Shaping a minibinder against the epsilon subunit of DNA polymerase III

A largely nonpolar helical surface with charged residues at its edges poses a double problem: a binder must cover the greasy middle without crowding it, while offering the rim compatible polar groups. Here that surface belongs to the epsilon subunit of DNA polymerase III from Erwiniaceae, and the binder is a helical protein of 64 residues. All structures and outcomes below are model predictions, untested by experiment.

Target sequence: MISSVATCRAKKWVEKQMVIIDTETTGLGDDAEIIEVAALRCDGKIMLNTLVKPLKPIPVSATAIHGITNEMIANAPSWPEVIGQLILAAGSDDFLAYNSAFDARLIKQTTYEHYGVISVLFERFHERHCCVMDAYAMYRGIKKGDGYKKHKLIDAAEHEGVVIEGSAHRALSDCLLTLELIKVMAKGDGHE

Starting binder: MTERQRMYAYLLDYVVALFYVNGMSEEEAYREGKEYVMREYGVSEEEADEAVEVVRRMVEEFRQ

This is the structural model for those sequences.
């Protein structure tokens, strides 16, 4: 059963104490930058939770989504002041993220904007990721085309009855939701 | 913030990239980091040693 594969992966992630990353950004395109990052270890330890000062102003449309304003990031650390701590948090393991290809791309392009060609030193970091959304799709087991239906994080949390109480930090809130979904998958008993 | 604090941040990035991302030994990564800050920031060997020690403590604190 495909859901037991997801359960096995989730159990390994917890046993290895892997790190969940979530980012907020100035947009979705190839010119977007990271403006918030959180890193949460699967035992619940907050490894990093910080705003990030981008090179370009945050557009109003991005602020409308996440609530992060240019005033809020005016004194935030820049990406070079953050990426080293992020790598320390994840160590030599893959990082986890909900829809991790997005976060991997944003880490890659934000790093390139600051480091240029020497960003190659970081290339294998953003290439090392596991997608919690894909595992959850397998856990739910609803076929769609050649794969499984993907679920938005908020819809997955609602379906599993996961509630995270208020937080001032939005990237961290999504990490906490992602961790609860990993625990649900690892336990395997929300399945009929 | 300060130029020295910025140097420490870039040194941390360089060292963790060499060690955790590119598989260099930890001691070699710190040796390379020392040469990096001397080359890029023009600091004395003593100041580079101090910077490496700061970064080494940052790494050790994360391991706690």
């Amino acid at each position: 059963m495909i859901s037991s594969v997801a359960t096995c992966r989730a159990k390994k992630w917890v046993e290895k104490q892997m790190v969940i990353i979530d980012t907020e950004t100035t947009g979705l395109g190839d010119d977007a930058e990271i403006i918030e990052v959180a890193a949460l270890r699967c035992d619940g330890k907050i490894m990093l939770n910080t705003l990030v000062k981008p090179l370009k102003p945050i557009p109003v449309s991005a602020t409308a989504i996440h609530g992060i304003t240019n005033e809020m990031i005016a004194n935030a650390p820049s990406w070079p002041e953050v990426i080293g701590q992020l790598i320390l948090a994840a160590g030599s393991d893959d990082f986890l993220a909900y829809n991790s290809a997005f976060d991997a791309r944003l880490i890659k392009q934000t790093t390139y904007e600051h480091y240029g060609v020497i960003s190659v030193l970081f290339e294998r970091f953003h290439e090392r990721h596991c997608c919690v959304m894909d595992a959850y799709a397998m856990y739910r087991g609803i076929k769609k085309g050649d794969g499984y239906k993907k679920h938005k994080l908020i819809d997955a949390a609602e379906h599993e009855g996961v509630v995270i109480e208020g937080s001032a930090h939005r990237a961290l809130s999504d990490c906490l939701l992602t961790l609860e979904l990993i625990k649900v998958m690892a336990k395997g008993d929300g399945h009929e | 913030m300060t130029e020295r604090q910025r140097m420490y941040a870039y040194l941390l990035d360089y060292v963790v990239a060499l060690f955790y991302v590119n598989g260099m030994s930890e001691e070699e990564a710190y040796r390379e980091g020392k040469e990096y800050v001397m080359r890029e920031y023009g600091v004395s060997e003593e100041e580079a040693d101090e910077a490496v020690e700061v970064v080494r403590r940052m790494v050790e604190e994360f391991r706690q």

The binder's first helix lies across target Gly84, Ile87, Leu88, Leu121 and Phe122, and its third helix also reaches Leu88. Substitutions always refer to the binder, and each variant is compared with the working design, the best so far.

The variant p.Ala9Asp + p.Leu12Phe is predicted to bind worse. Asp9 puts a negative charge beside target Glu81, while Phe12 keeps target Gly84 and adds Gln85. Binder Val59 loses target Leu88. Charge repulsion is a plausible cause, though the larger ring may contribute.

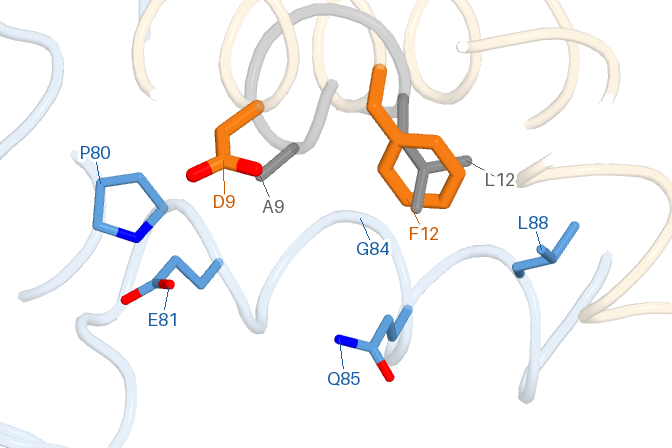
The p.Ala9Asp + p.Leu12Phe site near target Glu81, Gly84 and Gln85, with old side chains gray, new ones orange and target residues blue. These views use one predicted model apiece and draw its polar contacts as dashes; some don't hold up in repeat predictions, and the text doesn't count them.

For p.Val21Leu, the predicted effect is positive. Leucine meets the same target residues as valine: Ile87, Phe122, Arg124 and Phe125. Its longer reach and greater helix preference probably suit this mostly nonpolar patch, even though binder Tyr20 loses a backbone hydrogen bond to target Arg128. This becomes the working design.

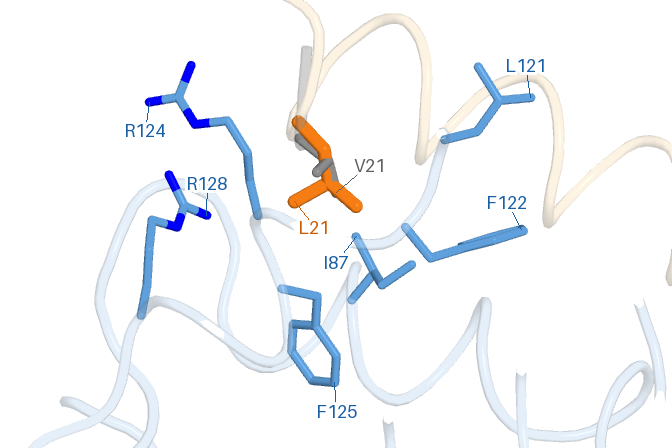
The p.Val21Leu substitution among target Ile87, Phe122, Arg124 and Phe125.

The substitution p.Asp13Gly is predicted to be tolerated, without gain. Asp13 hydrogen-bonds to target Tyr115 and the Gly84 backbone and rests on Phe122; glycine only grazes Gly84 and Phe122. Those bonds may merely repay the cost of burying a carboxylate. Asp13 stays.

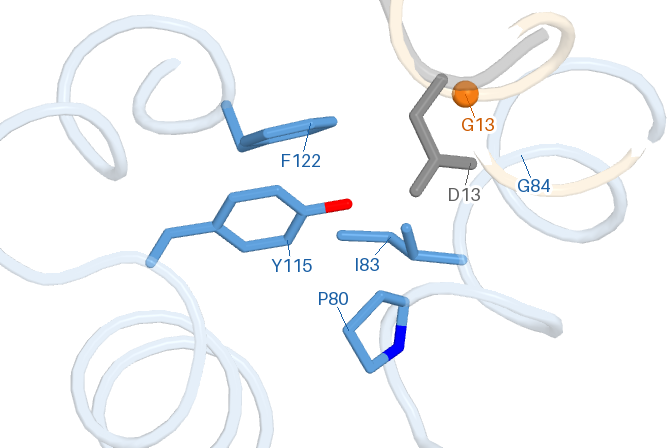
Position 13 in p.Asp13Gly, with target Gly84, Tyr115 and Phe122.

With p.Val16Ala, the prediction is essentially level. Alanine keeps target Ile87 but gives up Gly84 and Leu88, suggesting that valine's extra bulk adds little. The working design is unchanged.

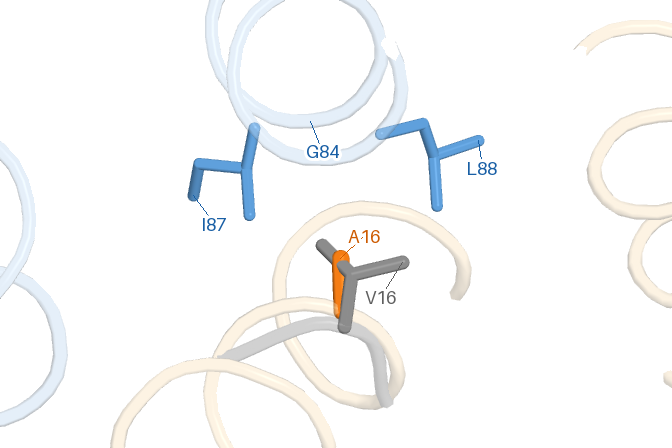
The p.Val16Ala substitution opposite target Gly84, Ile87 and Leu88.

The pair p.Tyr10Arg + p.Asn22Glu also makes no clear predicted difference. Arg10 lies against target Pro80 and Tyr115, as tyrosine does. Glu22 loses asparagine's hydrogen bond to the target Leu121 backbone and just brushes Leu121 and Arg124. Neither is kept.

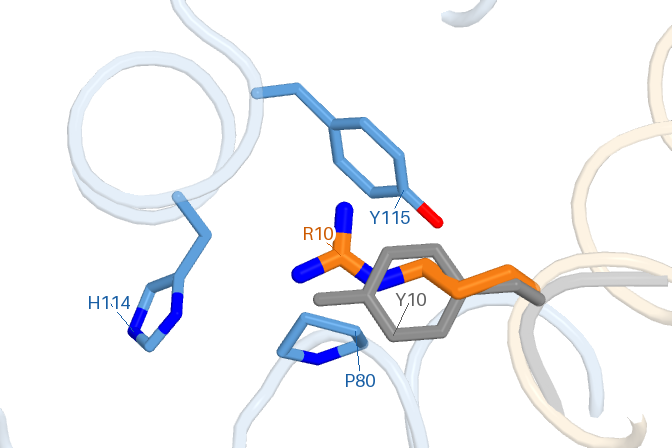
The p.Tyr10Arg substitution beside target Pro80 and Tyr115.

The variant p.Asp13Glu is expected to be a much weaker binder. The model finds no reliable placement for it, so its contacts cannot be read. Since charge is conserved and glycine is tolerated, the likely problem is extra length in the space between target Gly84, Tyr115 and Phe122.

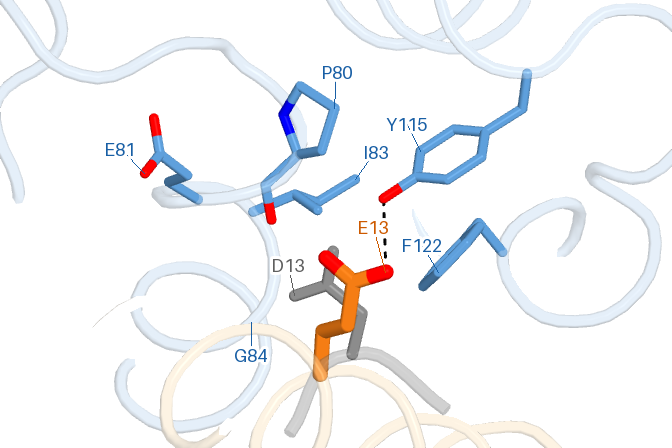
The p.Asp13Glu site, with target Gly84, Tyr115 and Phe122.

The combination p.Ala9Met + p.Tyr20Glu comes out far behind in the prediction. Met9 still touches target Glu81. Tyr20 covers target Ile87, Leu88 and Gly91, whereas Glu20 retains only Ile87, and binder Leu12 and Phe62 lose contacts too. Trading an aromatic cover for a charge probably hurts, but Met9 may share the blame.

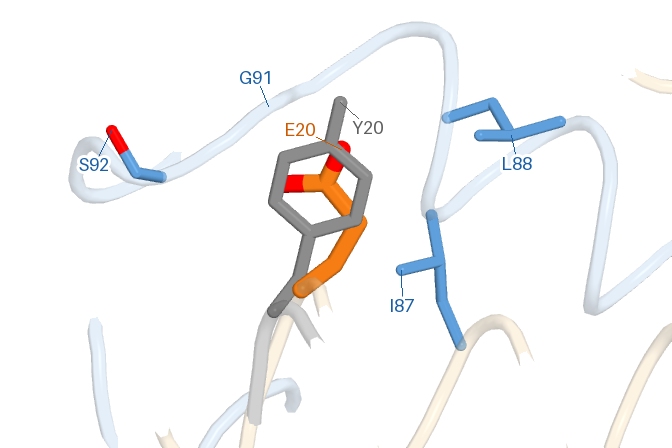
The p.Tyr20Glu substitution near target Ile87, Leu88 and Gly91.

The variant p.Leu12Ala + p.Leu21Ile is predicted to be severely damaging, and its docking is too uncertain to interpret. Shortening Leu12 could uncover target Gly84 and Leu88, while isoleucine, branched near the backbone like valine, may fit poorly against target Ile87 and Phe122. The two effects cannot be separated.

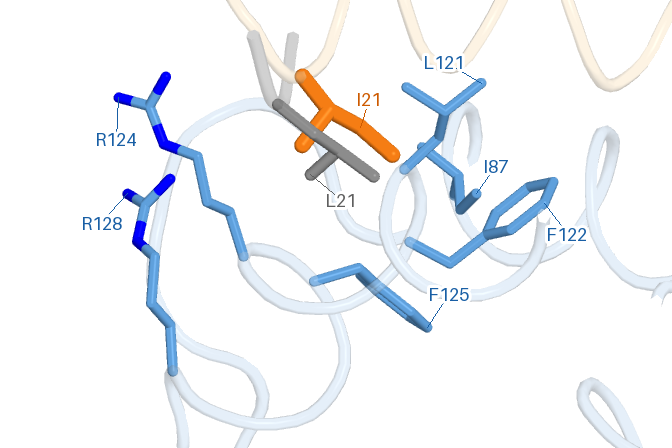
The p.Leu21Ile site, with target Ile87, Phe122, Arg124 and Phe125.

For p.Asp13Glu + p.Leu21Ala, the predicted effect is strongly negative, again without a trustworthy complex. Alanine would leave the patch around target Phe125 less covered, but Glu13 alone is already very costly, so little can be learned about Ala21.

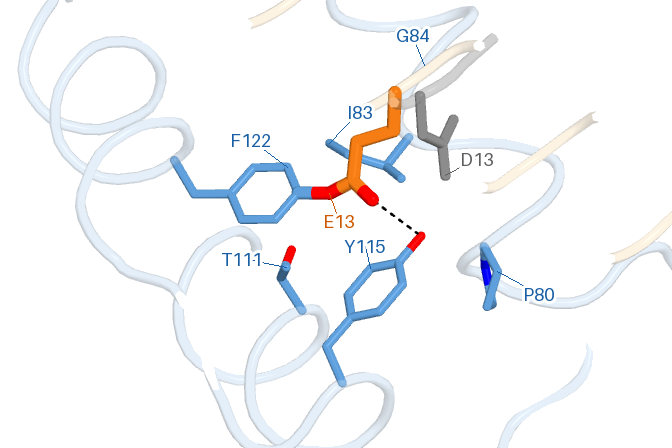
Position 13 in the p.Asp13Glu + p.Leu21Ala variant, near target Gly84, Tyr115 and Phe122.

The pairing p.Tyr10Arg + p.Asp13Gly is predicted to bind better. Arg10 keeps target Pro80, and both positions let go of Tyr115. Binder Arg6 gains a salt bridge to target Glu81 and Met1 reaches Pro77, while Leu12 and Val16 leave Leu88. Neither substitution helped in its earlier setting; together they may let the helix settle toward the acidic rim. Both enter the working design.

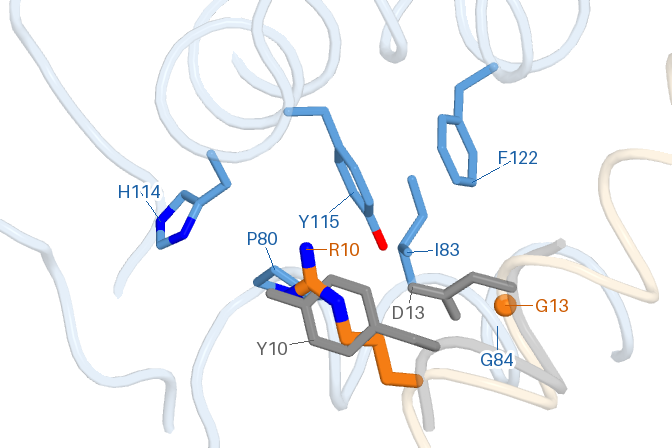
The p.Tyr10Arg + p.Asp13Gly pair with target Pro80, Gly84, Tyr115 and Phe122.

With p.Ala9His + p.Ala17Ile, a much weaker binder is expected. His9 adds target Gln85 to its Glu81 contact, but Ile17 meets Tyr115 instead of Leu121 and Phe122. Binder Tyr14 and Asn22 also lose Leu121, despite new hydrogen bonds from Arg6 and Arg10 to the target. Added bulk, plausibly at position 17, seems to displace the helix.

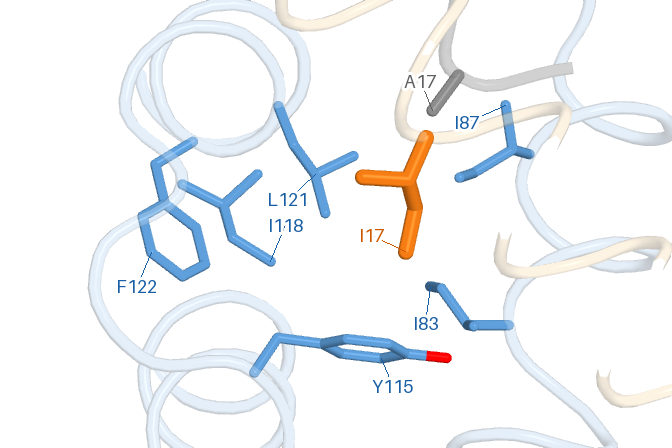
The p.Ala17Ile substitution near target Tyr115, Leu121 and Phe122.

Alone, p.Asn22Glu is predicted to be neutral. Glutamate rests against target Leu121 without asparagine's hydrogen bond to its backbone, so that bond appears dispensable. Asn22 remains.

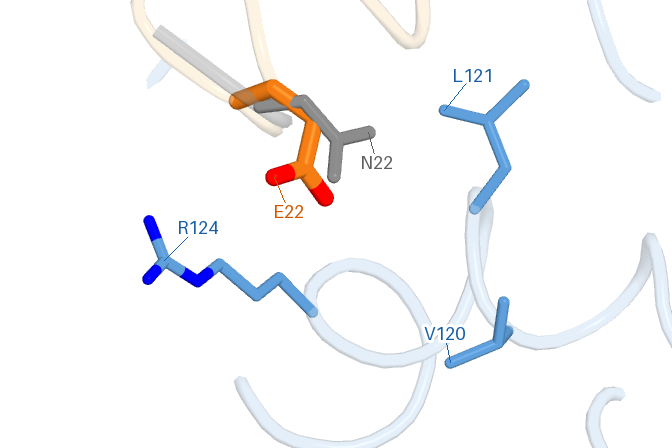
The p.Asn22Glu substitution beside target Leu121 and Arg124.

The variant p.Val16Ala + p.Phe62Val comes out ahead in the prediction. Ala16 keeps target Ile87 but leaves Gly84; Val62 keeps Leu88 but leaves Met47 and Gln85. These losses do not explain the gain, though smaller side chains might let the helices seat more comfortably. Ala16 was neutral in an earlier background and Val62 is untested alone, so credit goes to the pair, which is carried forward.

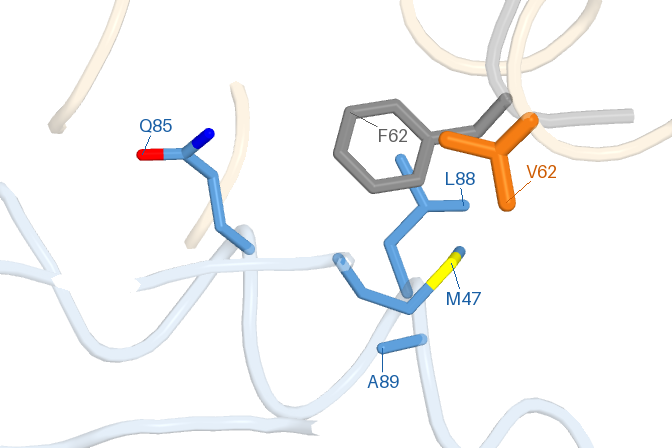
The p.Phe62Val substitution near target Met47, Gln85 and Leu88.

The substitution p.Arg6Tyr is predicted to bind worse. Tyrosine still touches target Glu81 but cannot form arginine's salt bridge, which suggests that the charge itself matters.

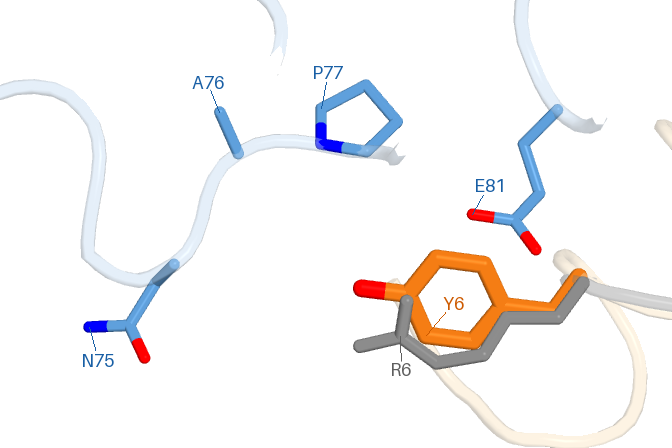
The p.Arg6Tyr substitution next to target Pro77 and Glu81.

For p.Arg10Leu + p.Val59Leu, the predicted effect is large and negative. In the working design, Arg10 now also forms a salt bridge with target Glu81. Leu10 loses it, keeping Pro80 and gaining Tyr115, including a backbone hydrogen bond. Leu59 touches target Leu88 as valine does, and binder Met1 leaves Pro77. The lost charge pair is a likely contributor, though crowding by Leu59 is possible.

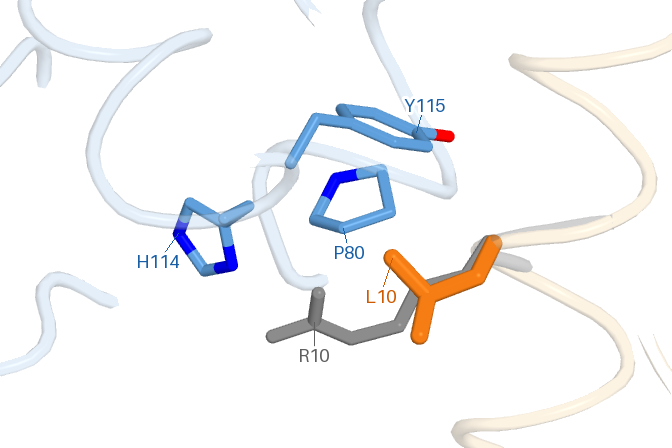
The p.Arg10Leu substitution near target Pro80 and Tyr115, with the old binder superimposed on the new pose.

The best design carries p.Tyr10Arg + p.Asp13Gly + p.Val16Ala + p.Val21Leu + p.Phe62Val. It is predicted to bind far better than the start, with a confidently modelled interface.

Final binder: MTERQRMYARLLGYVAALFYLNGMSEEEAYREGKEYVMREYGVSEEEADEAVEVVRRMVEEVRQ

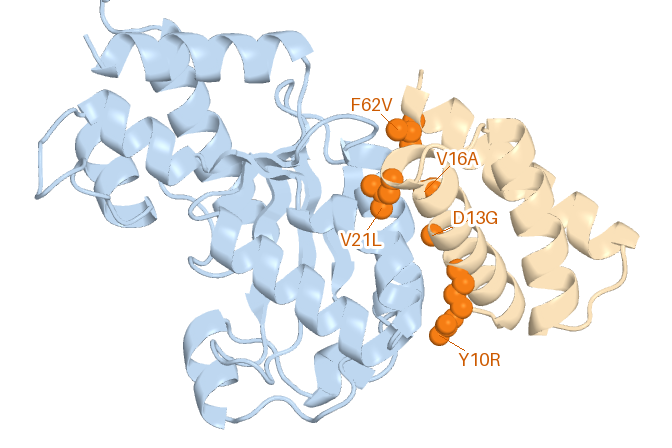
The final complex, with the target pale blue, the binder pale orange and substituted side chains as orange spheres.

The predictions favor a binder with a nonpolar center and a positive edge. Leu21 covers target Ile87, Phe122 and Phe125; aromatic Tyr20 spans Ile87, Leu88 and Gly91; and Arg6 and Arg10 pair with Glu81. Between these anchors, small residues at binder positions 13, 16 and 17 suit the close approach of the helices, while Leu12 meets target Gly84 and valines at 59 and 62 suffice against Leu88. The hydrogen bonds from binder positions 13 and 22 appear optional. The clearest things to avoid are glutamate at 13 and loss of the positive charge at 6. On evidence from paired substitutions only, the predictions also disfavor acids at 9 or 20, bulk at 17, and leucine at 10.